Nanobody design review: prefoldin subunit 4

Target, prefoldin subunit 4: MAATMKKTVAVEDVNVTFEDQKKINTFARNTNRMTEFKDEIEAKKKSLQNLQDASDDLMMAEDDTLLVPYQIGDVFISHTQEETQEMLEAAKEQLQQEIKDLEGKVSAIQQVLGDLKVQLYAKFGNNINLGADES

Starting nanobody (numbered sequentially, not by an antibody scheme): QVQLQESGGGLVQAGGSLRLSCAASAATLSDYNVGWYRQAPGKERAAAAAALPGGITLAADSVKGRFTISRDNAKNTVYLQMNSLKPEDTAVYYCAAGLYDEPRFDYWGQGTQVTVSS

In silico complex, binder last:
Amino acid sequence: MAATMKKTVAVEDVNVTFEDQKKINTFARNTNRMTEFKDEIEAKKKSLQNLQDASDDLMMAEDDTLLVPYQIGDVFISHTQEETQEMLEAAKEQLQQEIKDLEGKVSAIQQVLGDLKVQLYAKFGNNINLGADES
Amino acid sequence: QVQLQESGGGLVQAGGSLRLSCAASAATLSDYNVGWYRQAPGKERAAAAAALPGGITLAADSVKGRFTISRDNAKNTVYLQMNSLKPEDTAVYYCAAGLYDEPRFDYWGQGTQVTVSS
Repeated sequence: MAATMKKTVAVEDVNVTFEDQKKINTFARNTNRMTEFKDEIEAKKKSLQNLQDASDDLMMAEDDTLLVPYQIGDVFISHTQEETQEMLEAAKEQLQQEIKDLEGKVSAIQQVLGDLKVQLYAKFGNNINLGADES
Repeated sequence: QVQLQESGGGLVQAGGSLRLSCAASAATLSDYNVGWYRQAPGKERAAAAAALPGGITLAADSVKGRFTISRDNAKNTVYLQMNSLKPEDTAVYYCAAGLYDEPRFDYWGQGTQVTVSS
């Protein structure tokens, strides 16, 4: 015992092989990554809503001939309002694409976690706690 | 090199509770598998519980529902909360740590005695 160390994470009556350990570690890493991606999606959705509100507000201001914050002159103000609307739309489109990409990553991770969960619970039953039922 | 120090062992009556601590130096335990092994008189050393990265834990049939392993990454410490103790839990308890990439425990503590009286 003192000179030789067991290479697996094993508990009494539960044999964890090297392959099992790799699956457990992959599950843990991907659970953390998925949580990070989901948090980022929620933050970007909030930012997207803020851009929608700003775009709506700008359109109402344009009808009232109100000026955008840099008030210099009629030509410049009119050009600035158009540029601002174009910039808002471009930012909204970029956020939408970023959200879509992140949702794809979450979906891919969910499939990996689902497969691993089935395998790990089939082998270990209630001797293992994966911690993240909803991941 | 990683050094592990157990504490919290002692004498307790059956049905009682103890909390073991495993403090580490020279390494960040959050990246390690950490196991609590025990060796009862006349028996081979066996792991009772293990904490893996990502909040995953393993527990033997003999202790599940009674022993809870947890981490405090700020203190670089792993705990074993032992509830509803039984005389058969009497053993020397060892903390062990190994990297999550390799299925082995490279570092071991000195052990702490837990004695459960009837």

All structures and outcomes here were computed rather than measured, with each effect judged by comparing predicted interfaces.

Given F105→L in CDR3, the binder was predicted to bind about as well as the starting design. F105 had packed against target V9, whereas leucine found no consistent partner, and binder A60 and P103 lost their packing on target V11 and Q21. These contacts seemed dispensable in this background. The starting design remained the parent.

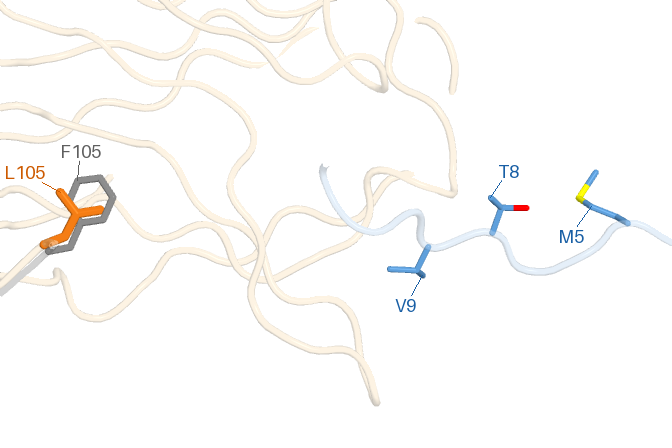
F105→L, with the old side chain in gray, the new one in orange and target M5, T8 and V9 in blue. In every panel, a dashed line is a polar contact in that particular model; some don't hold up in repeat predictions, and the text doesn't count them.

The G54→Q variant in CDR2 had modelled binding on par with the parent's. Glycine had only grazed target A28 and N32, and glutamine packed against both. Elsewhere, binder A60, Y100 and P103 lost contacts with target V11, N25 and F18, respectively, which may have cancelled the gain. The mutation was not kept.

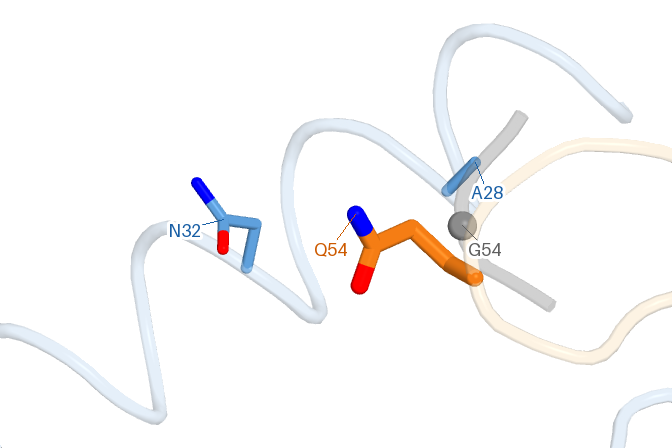
G54→Q beside target A28 and N32.

Following L52→T in CDR2, the complex showed impaired binding in the prediction. Leucine had rested against I24 on a target helix, and with threonine the binder could not be placed reliably. A shorter, more polar side chain probably covered that hydrophobic residue poorly. L52 stayed.

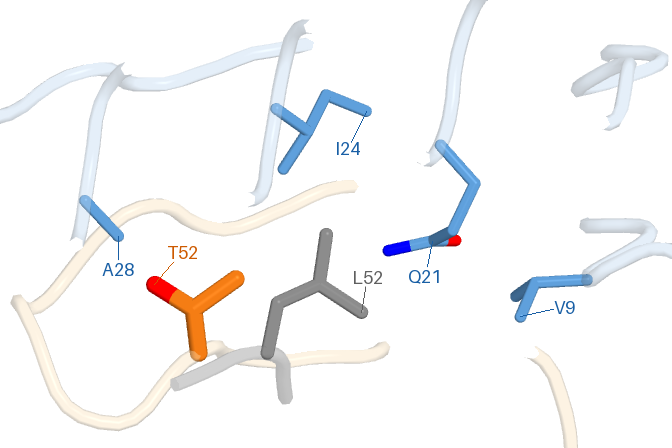
L52→T with target V9, Q21, I24 and A28.

With L58→S in CDR2, the binder was expected to bind worse than the parent. L58 had packed against I128 in a target loop, between binder T57 and A59, whose backbones hydrogen-bonded to target N129 and N127. The serine variant had no dependable binding mode, suggesting that this backbone pairing needed hydrophobic support. Leucine was retained.

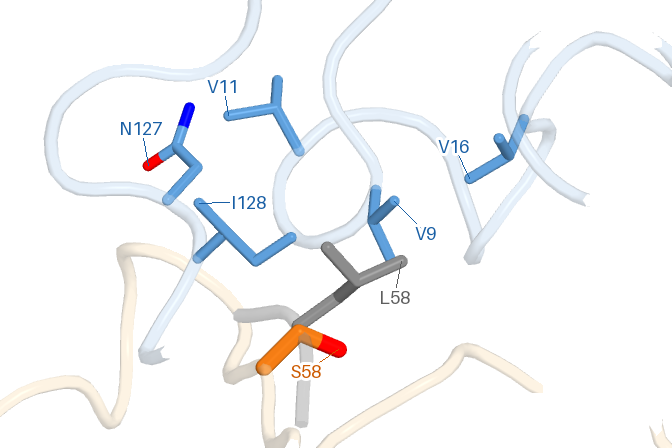
L58→S with target V9, V11, V16, N127 and I128.

For the Y100→E variant in CDR3, computed binding was level with the parent's. Tyrosine had packed on target R29 and made a backbone hydrogen bond to target N25. Glutamate still hydrogen-bonded to N25, although the R29 packing disappeared, as did that of binder P103 on target Q21. The ring appeared to add little, and the parent was unchanged.

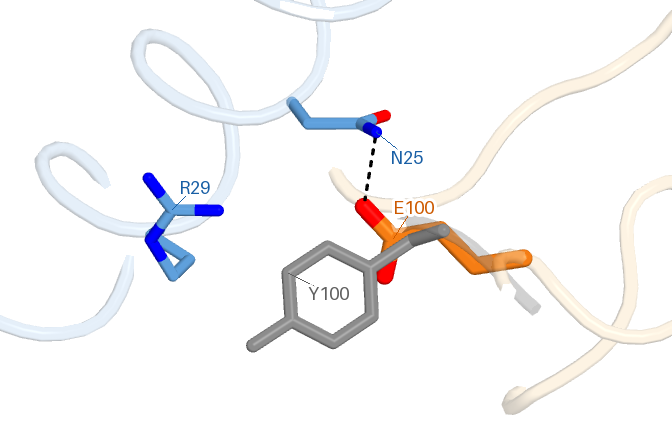
Y100→E beside target N25 and R29.

After P53→Q in CDR2, predicted binding improved greatly. Proline had only brushed target A28, while glutamine packed against it. In CDR3, binder Y100 and E102 gained backbone hydrogen bonds to target Q21 as P103 lost its packing there. The longer side chain, or release from proline's rigid backbone, may have let both loops settle against the helix. This variant became the parent.

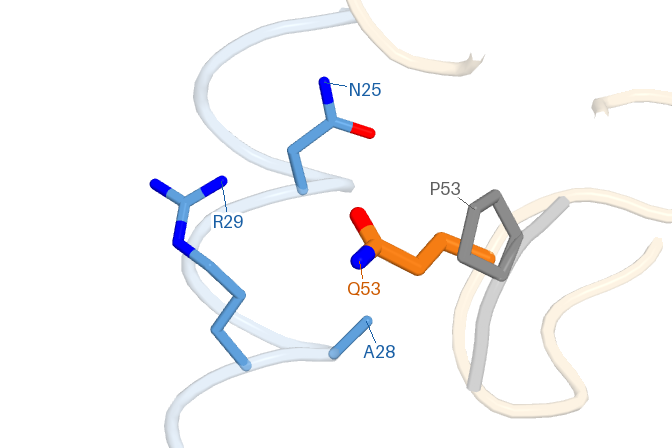
P53→Q with target N25, A28 and R29.

Given Y100→F, the binder was predicted to bind much like its new parent. Both residues made the same backbone hydrogen bonds to target Q21 and N25, which did not require the tyrosine hydroxyl. Together with the glutamate result, this suggested a position tolerant of different side chains. The mutation was not adopted here.

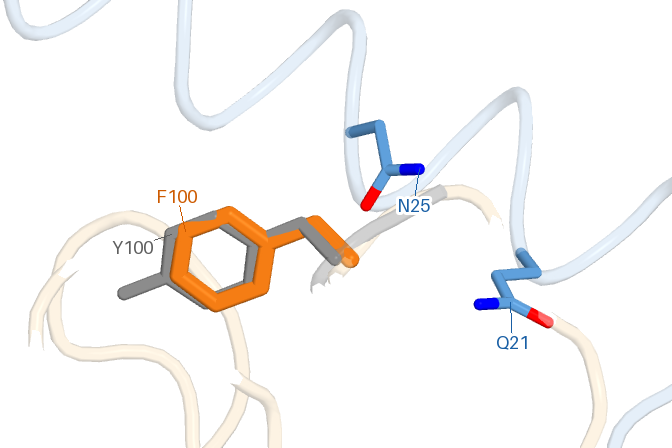
Y100→F beside target Q21 and N25.

The A50→L variant in CDR2 had far weaker modelled binding than the parent. Alanine had lightly touched target V11, whereas leucine just reached target V16, and the binder shifted. Binder L58 picked up target V14 and F124, but A47 lost its packing on target V11 and its backbone pairing with E12, and binder A59 lost a hydrogen bond to target N127. The extra bulk probably displaced the binder, and A50 was kept.

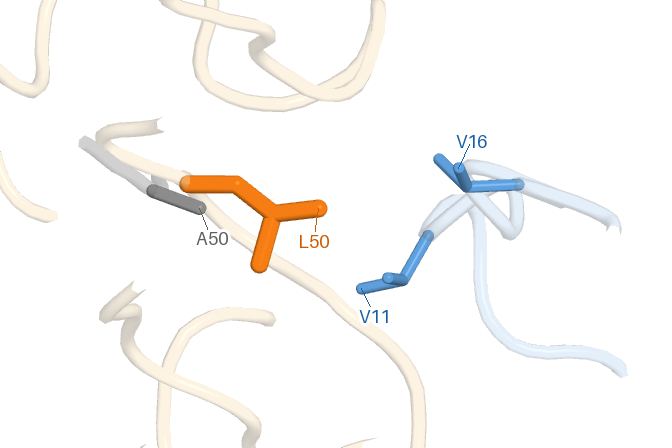
A50→L with target V11 and V16.

Following P103→D in CDR3, computed binding was severely impaired. Both residues lay at the edge of contact with target K7, T8 and V9, but aspartate no longer reached target Q21, and binder Y100 and E102 lost their backbone hydrogen bonds to it. Proline may have held the loop in shape for those bonds, though an unwelcome charge could also explain the result. The parent kept P103.

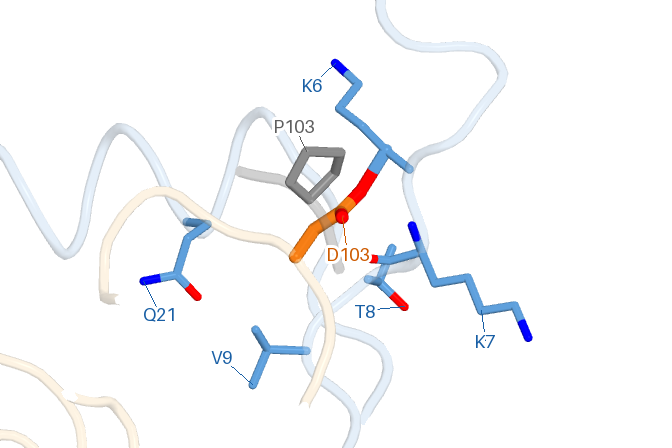
P103→D with target K6 to V9 and Q21.

With G55→Q, T57→I, L58→Q and P103→S together, the binder was expected to bind far worse. In the parent, G55 lay near target N129 and G131, T57 paired with the N129 backbone, L58 packed on target V11 and I128, and P103 skimmed target K7 to V9 and Q21. The variant could not be positioned with confidence and was dropped. Earlier single mutations made positions 58 and 103 plausible causes, but neither was isolated here.

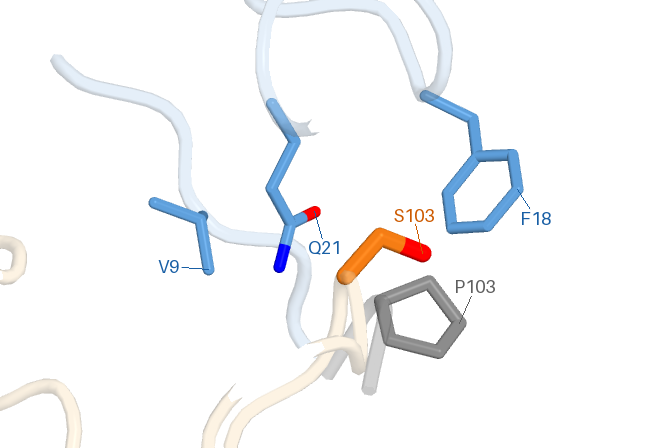
P103→S laid onto the parent's pose, with target V9, F18 and Q21.

For the variant combining L52→T, I56→T, L58→Y and P103→V, predicted binding was far weaker than the parent's. Binder L52 had packed on target V9 and I24, binder I56 on target I24, F27, I128 and L130, and binder L58 on target V11 and I128. No trustworthy complex emerged to show the new contacts. Disturbing this hydrophobic cluster along with the CDR3 proline probably removed too much support, and the set was discarded.

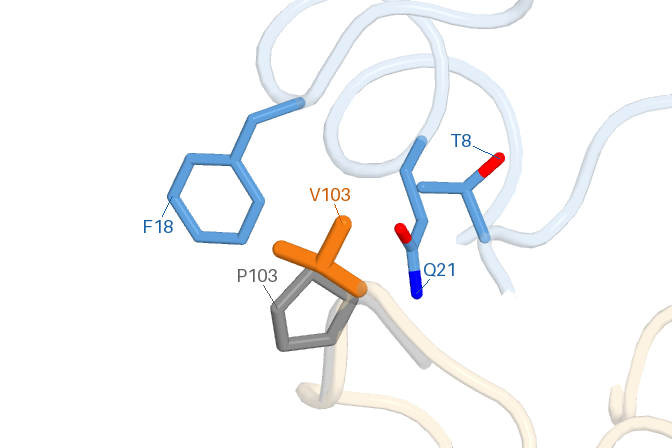
P103→V laid onto the parent's pose, with target T8, F18 and Q21.

After R104→T in CDR3, the modelled complex showed improved binding. Arginine had made only glancing contact with target K7 and T8. Threonine packed on K7, and neighbouring binder P103 gained a backbone-to-backbone hydrogen bond with target V9. Removing a long, positive side chain from beside a lysine may have let the two loops approach more closely. T104 was carried forward with Q53.

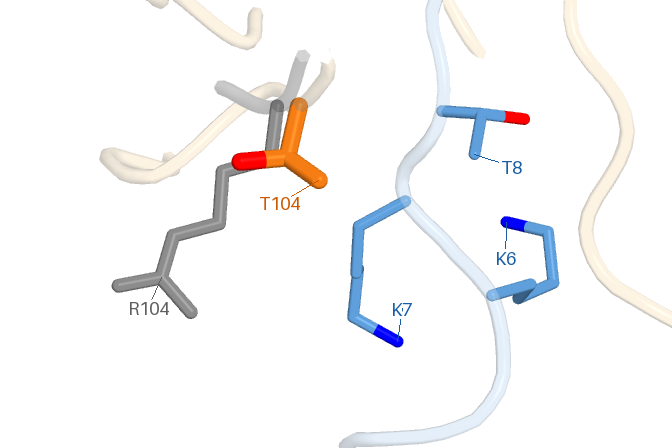
R104→T beside target K6, K7 and T8.

Given I56→E, L58→N, L99→R and P103→H, the binder was predicted to bind far worse. I56 and L58 had covered the hydrophobic patch around target I128, L99 had scarcely reached target Q21, and P103 had bonded to the target V9 backbone and packed on F18. The variant had no reliable placement. Charged or polar groups would be costly to bury on that patch, but the individual effects could not be separated. None was kept.

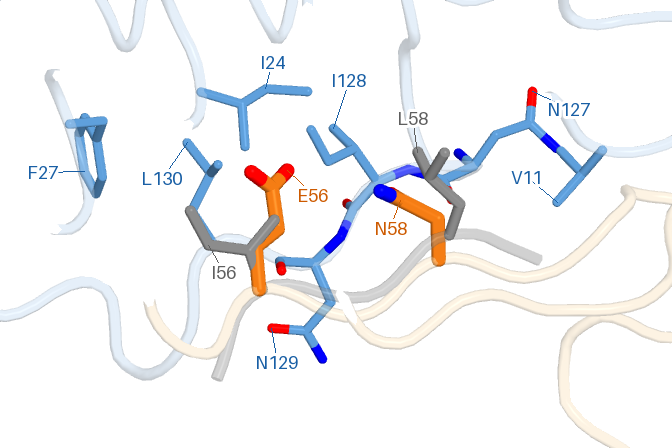
I56→E and L58→N laid onto the parent's pose, with target V11, I24, F27 and N127 to L130.

The variant carrying G55→S, Y100→F, D101→S and F105→Y had stronger computed binding than the parent. S55 lightly touched target L130 and G131 as well as N129. F100 kept the backbone hydrogen bond to target N25 but not to Q21, and S101 stayed marginally in touch with target F18 while leaving N25. Y105 preserved the backbone pairing with target K7 and the packing on V9, though not on T8.

Elsewhere in that variant, binder N33 gained a hydrogen bond to target Q21, Q53 packed on target N25, and D61 gained a backbone hydrogen bond to target E12. Binder R38 lost its salt bridge to E12, and A47 its contacts with target V11 and E12. This exchange did not clearly explain the improvement or single out any mutation. All four passed into the parent.

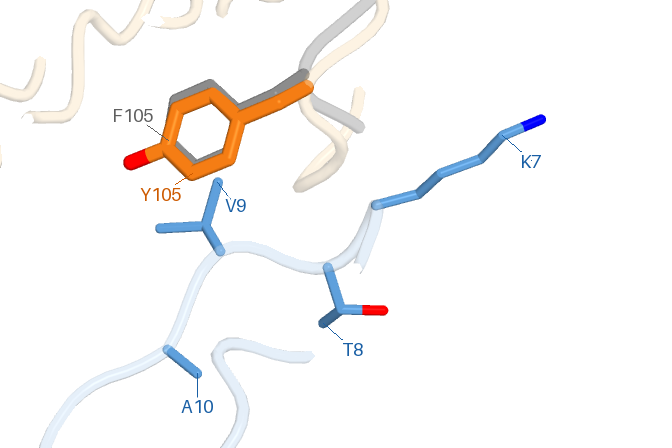
F105→Y beside target K7 to A10.

Following Y105→R, predicted binding fell sharply. Arginine held no lasting contact, giving up tyrosine's backbone pairing with target K7 and its packing on V9. The binder moved, with R45 leaving target M5, and D61 losing its hydrogen bond to target E12 and trading that like-charged neighbour for target D13. Since leucine had been tolerated in an earlier background, positive charge near K7 and the nonpolar V9 seemed a likelier cause than loss of the ring alone. Y105 stayed.

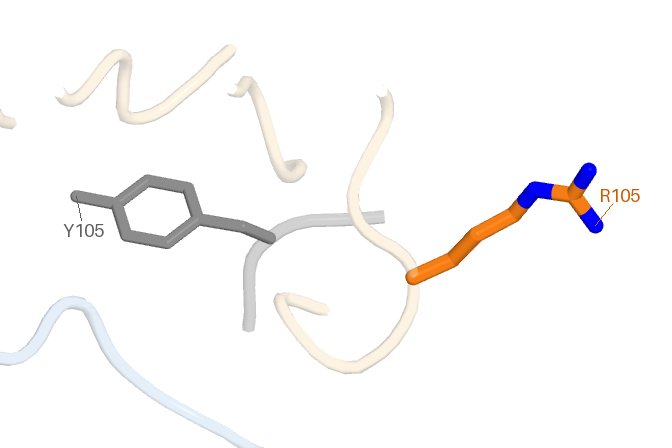
Y105→R, with the parent laid onto the variant's pose and no target residue near enough to draw.

With I56→P, E102→N, P103→F and Y105→F, the binder was expected to bind far worse than the parent. I56 had bridged the target helix and the I128 loop, E102 had grazed target Q21, and Y105 had held target K7 and V9. P103 had paired with the target V9 backbone while nestling among V9, V16, T17, F18 and Q21. No credible arrangement was found for the variant, and it was dropped. Proline at 56 may have distorted CDR2 and phenylalanine at 103 may have been too large, but neither was tested alone.

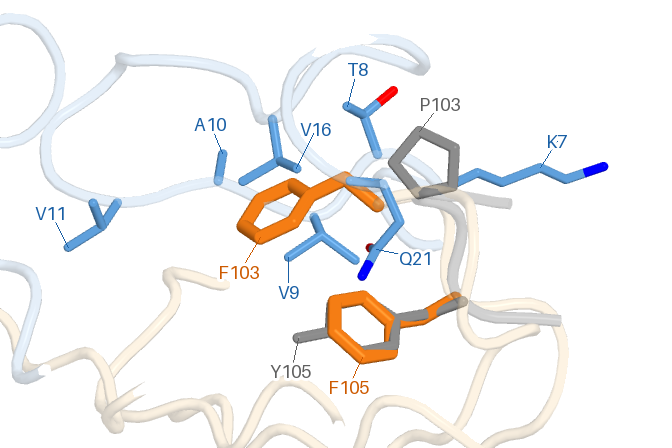
P103→F and Y105→F laid onto the parent's pose, with target K7 to V11, V16 and Q21.

The best design overall carried P53→Q, G55→S, Y100→F, D101→S, R104→T and F105→Y. It was predicted to bind far better than the starting design, with a confidently modelled interface.

Its sequence: QVQLQESGGGLVQAGGSLRLSCAASAATLSDYNVGWYRQAPGKERAAAAAALQGSITLAADSVKGRFTISRDNAKNTVYLQMNSLKPEDTAVYYCAAGLFSEPTYDYWGQGTQVTVSS

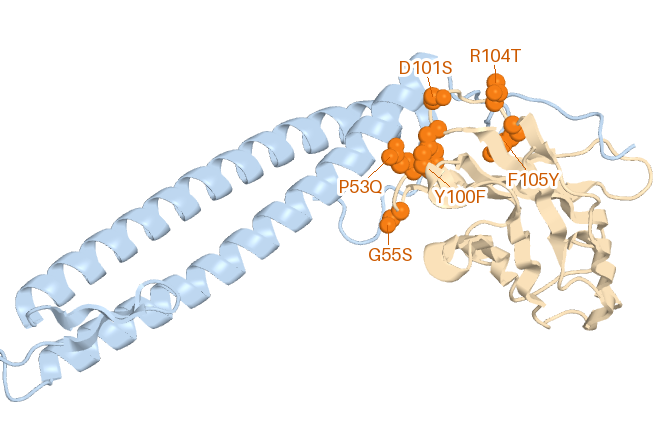
The final complex, with the target in pale blue, the binder in pale orange and side chains that differ from the start as orange spheres.

The predictions favored aliphatic side chains at binder L52, I56 and L58, covering target V11, I24, F27, I128 and L130, while the backbones of binder T57 and A59 paired with target N129 and N127. They preferred glutamine to proline at binder 53, against target A28. In CDR3, they favored proline at 103, threonine over arginine at 104 and an uncharged, largely hydrophobic residue at 105, all along target K7 to V9. Binder position 100 accepted tyrosine, phenylalanine or glutamate, each hydrogen-bonding to target N25.

The predictions disfavored extra bulk at binder 50, small polar residues at 52 and 58, aspartate at 103 and arginine at 105. Every variant that replaced P103 or I56 was predicted to bind far worse, although I56 was never changed alone.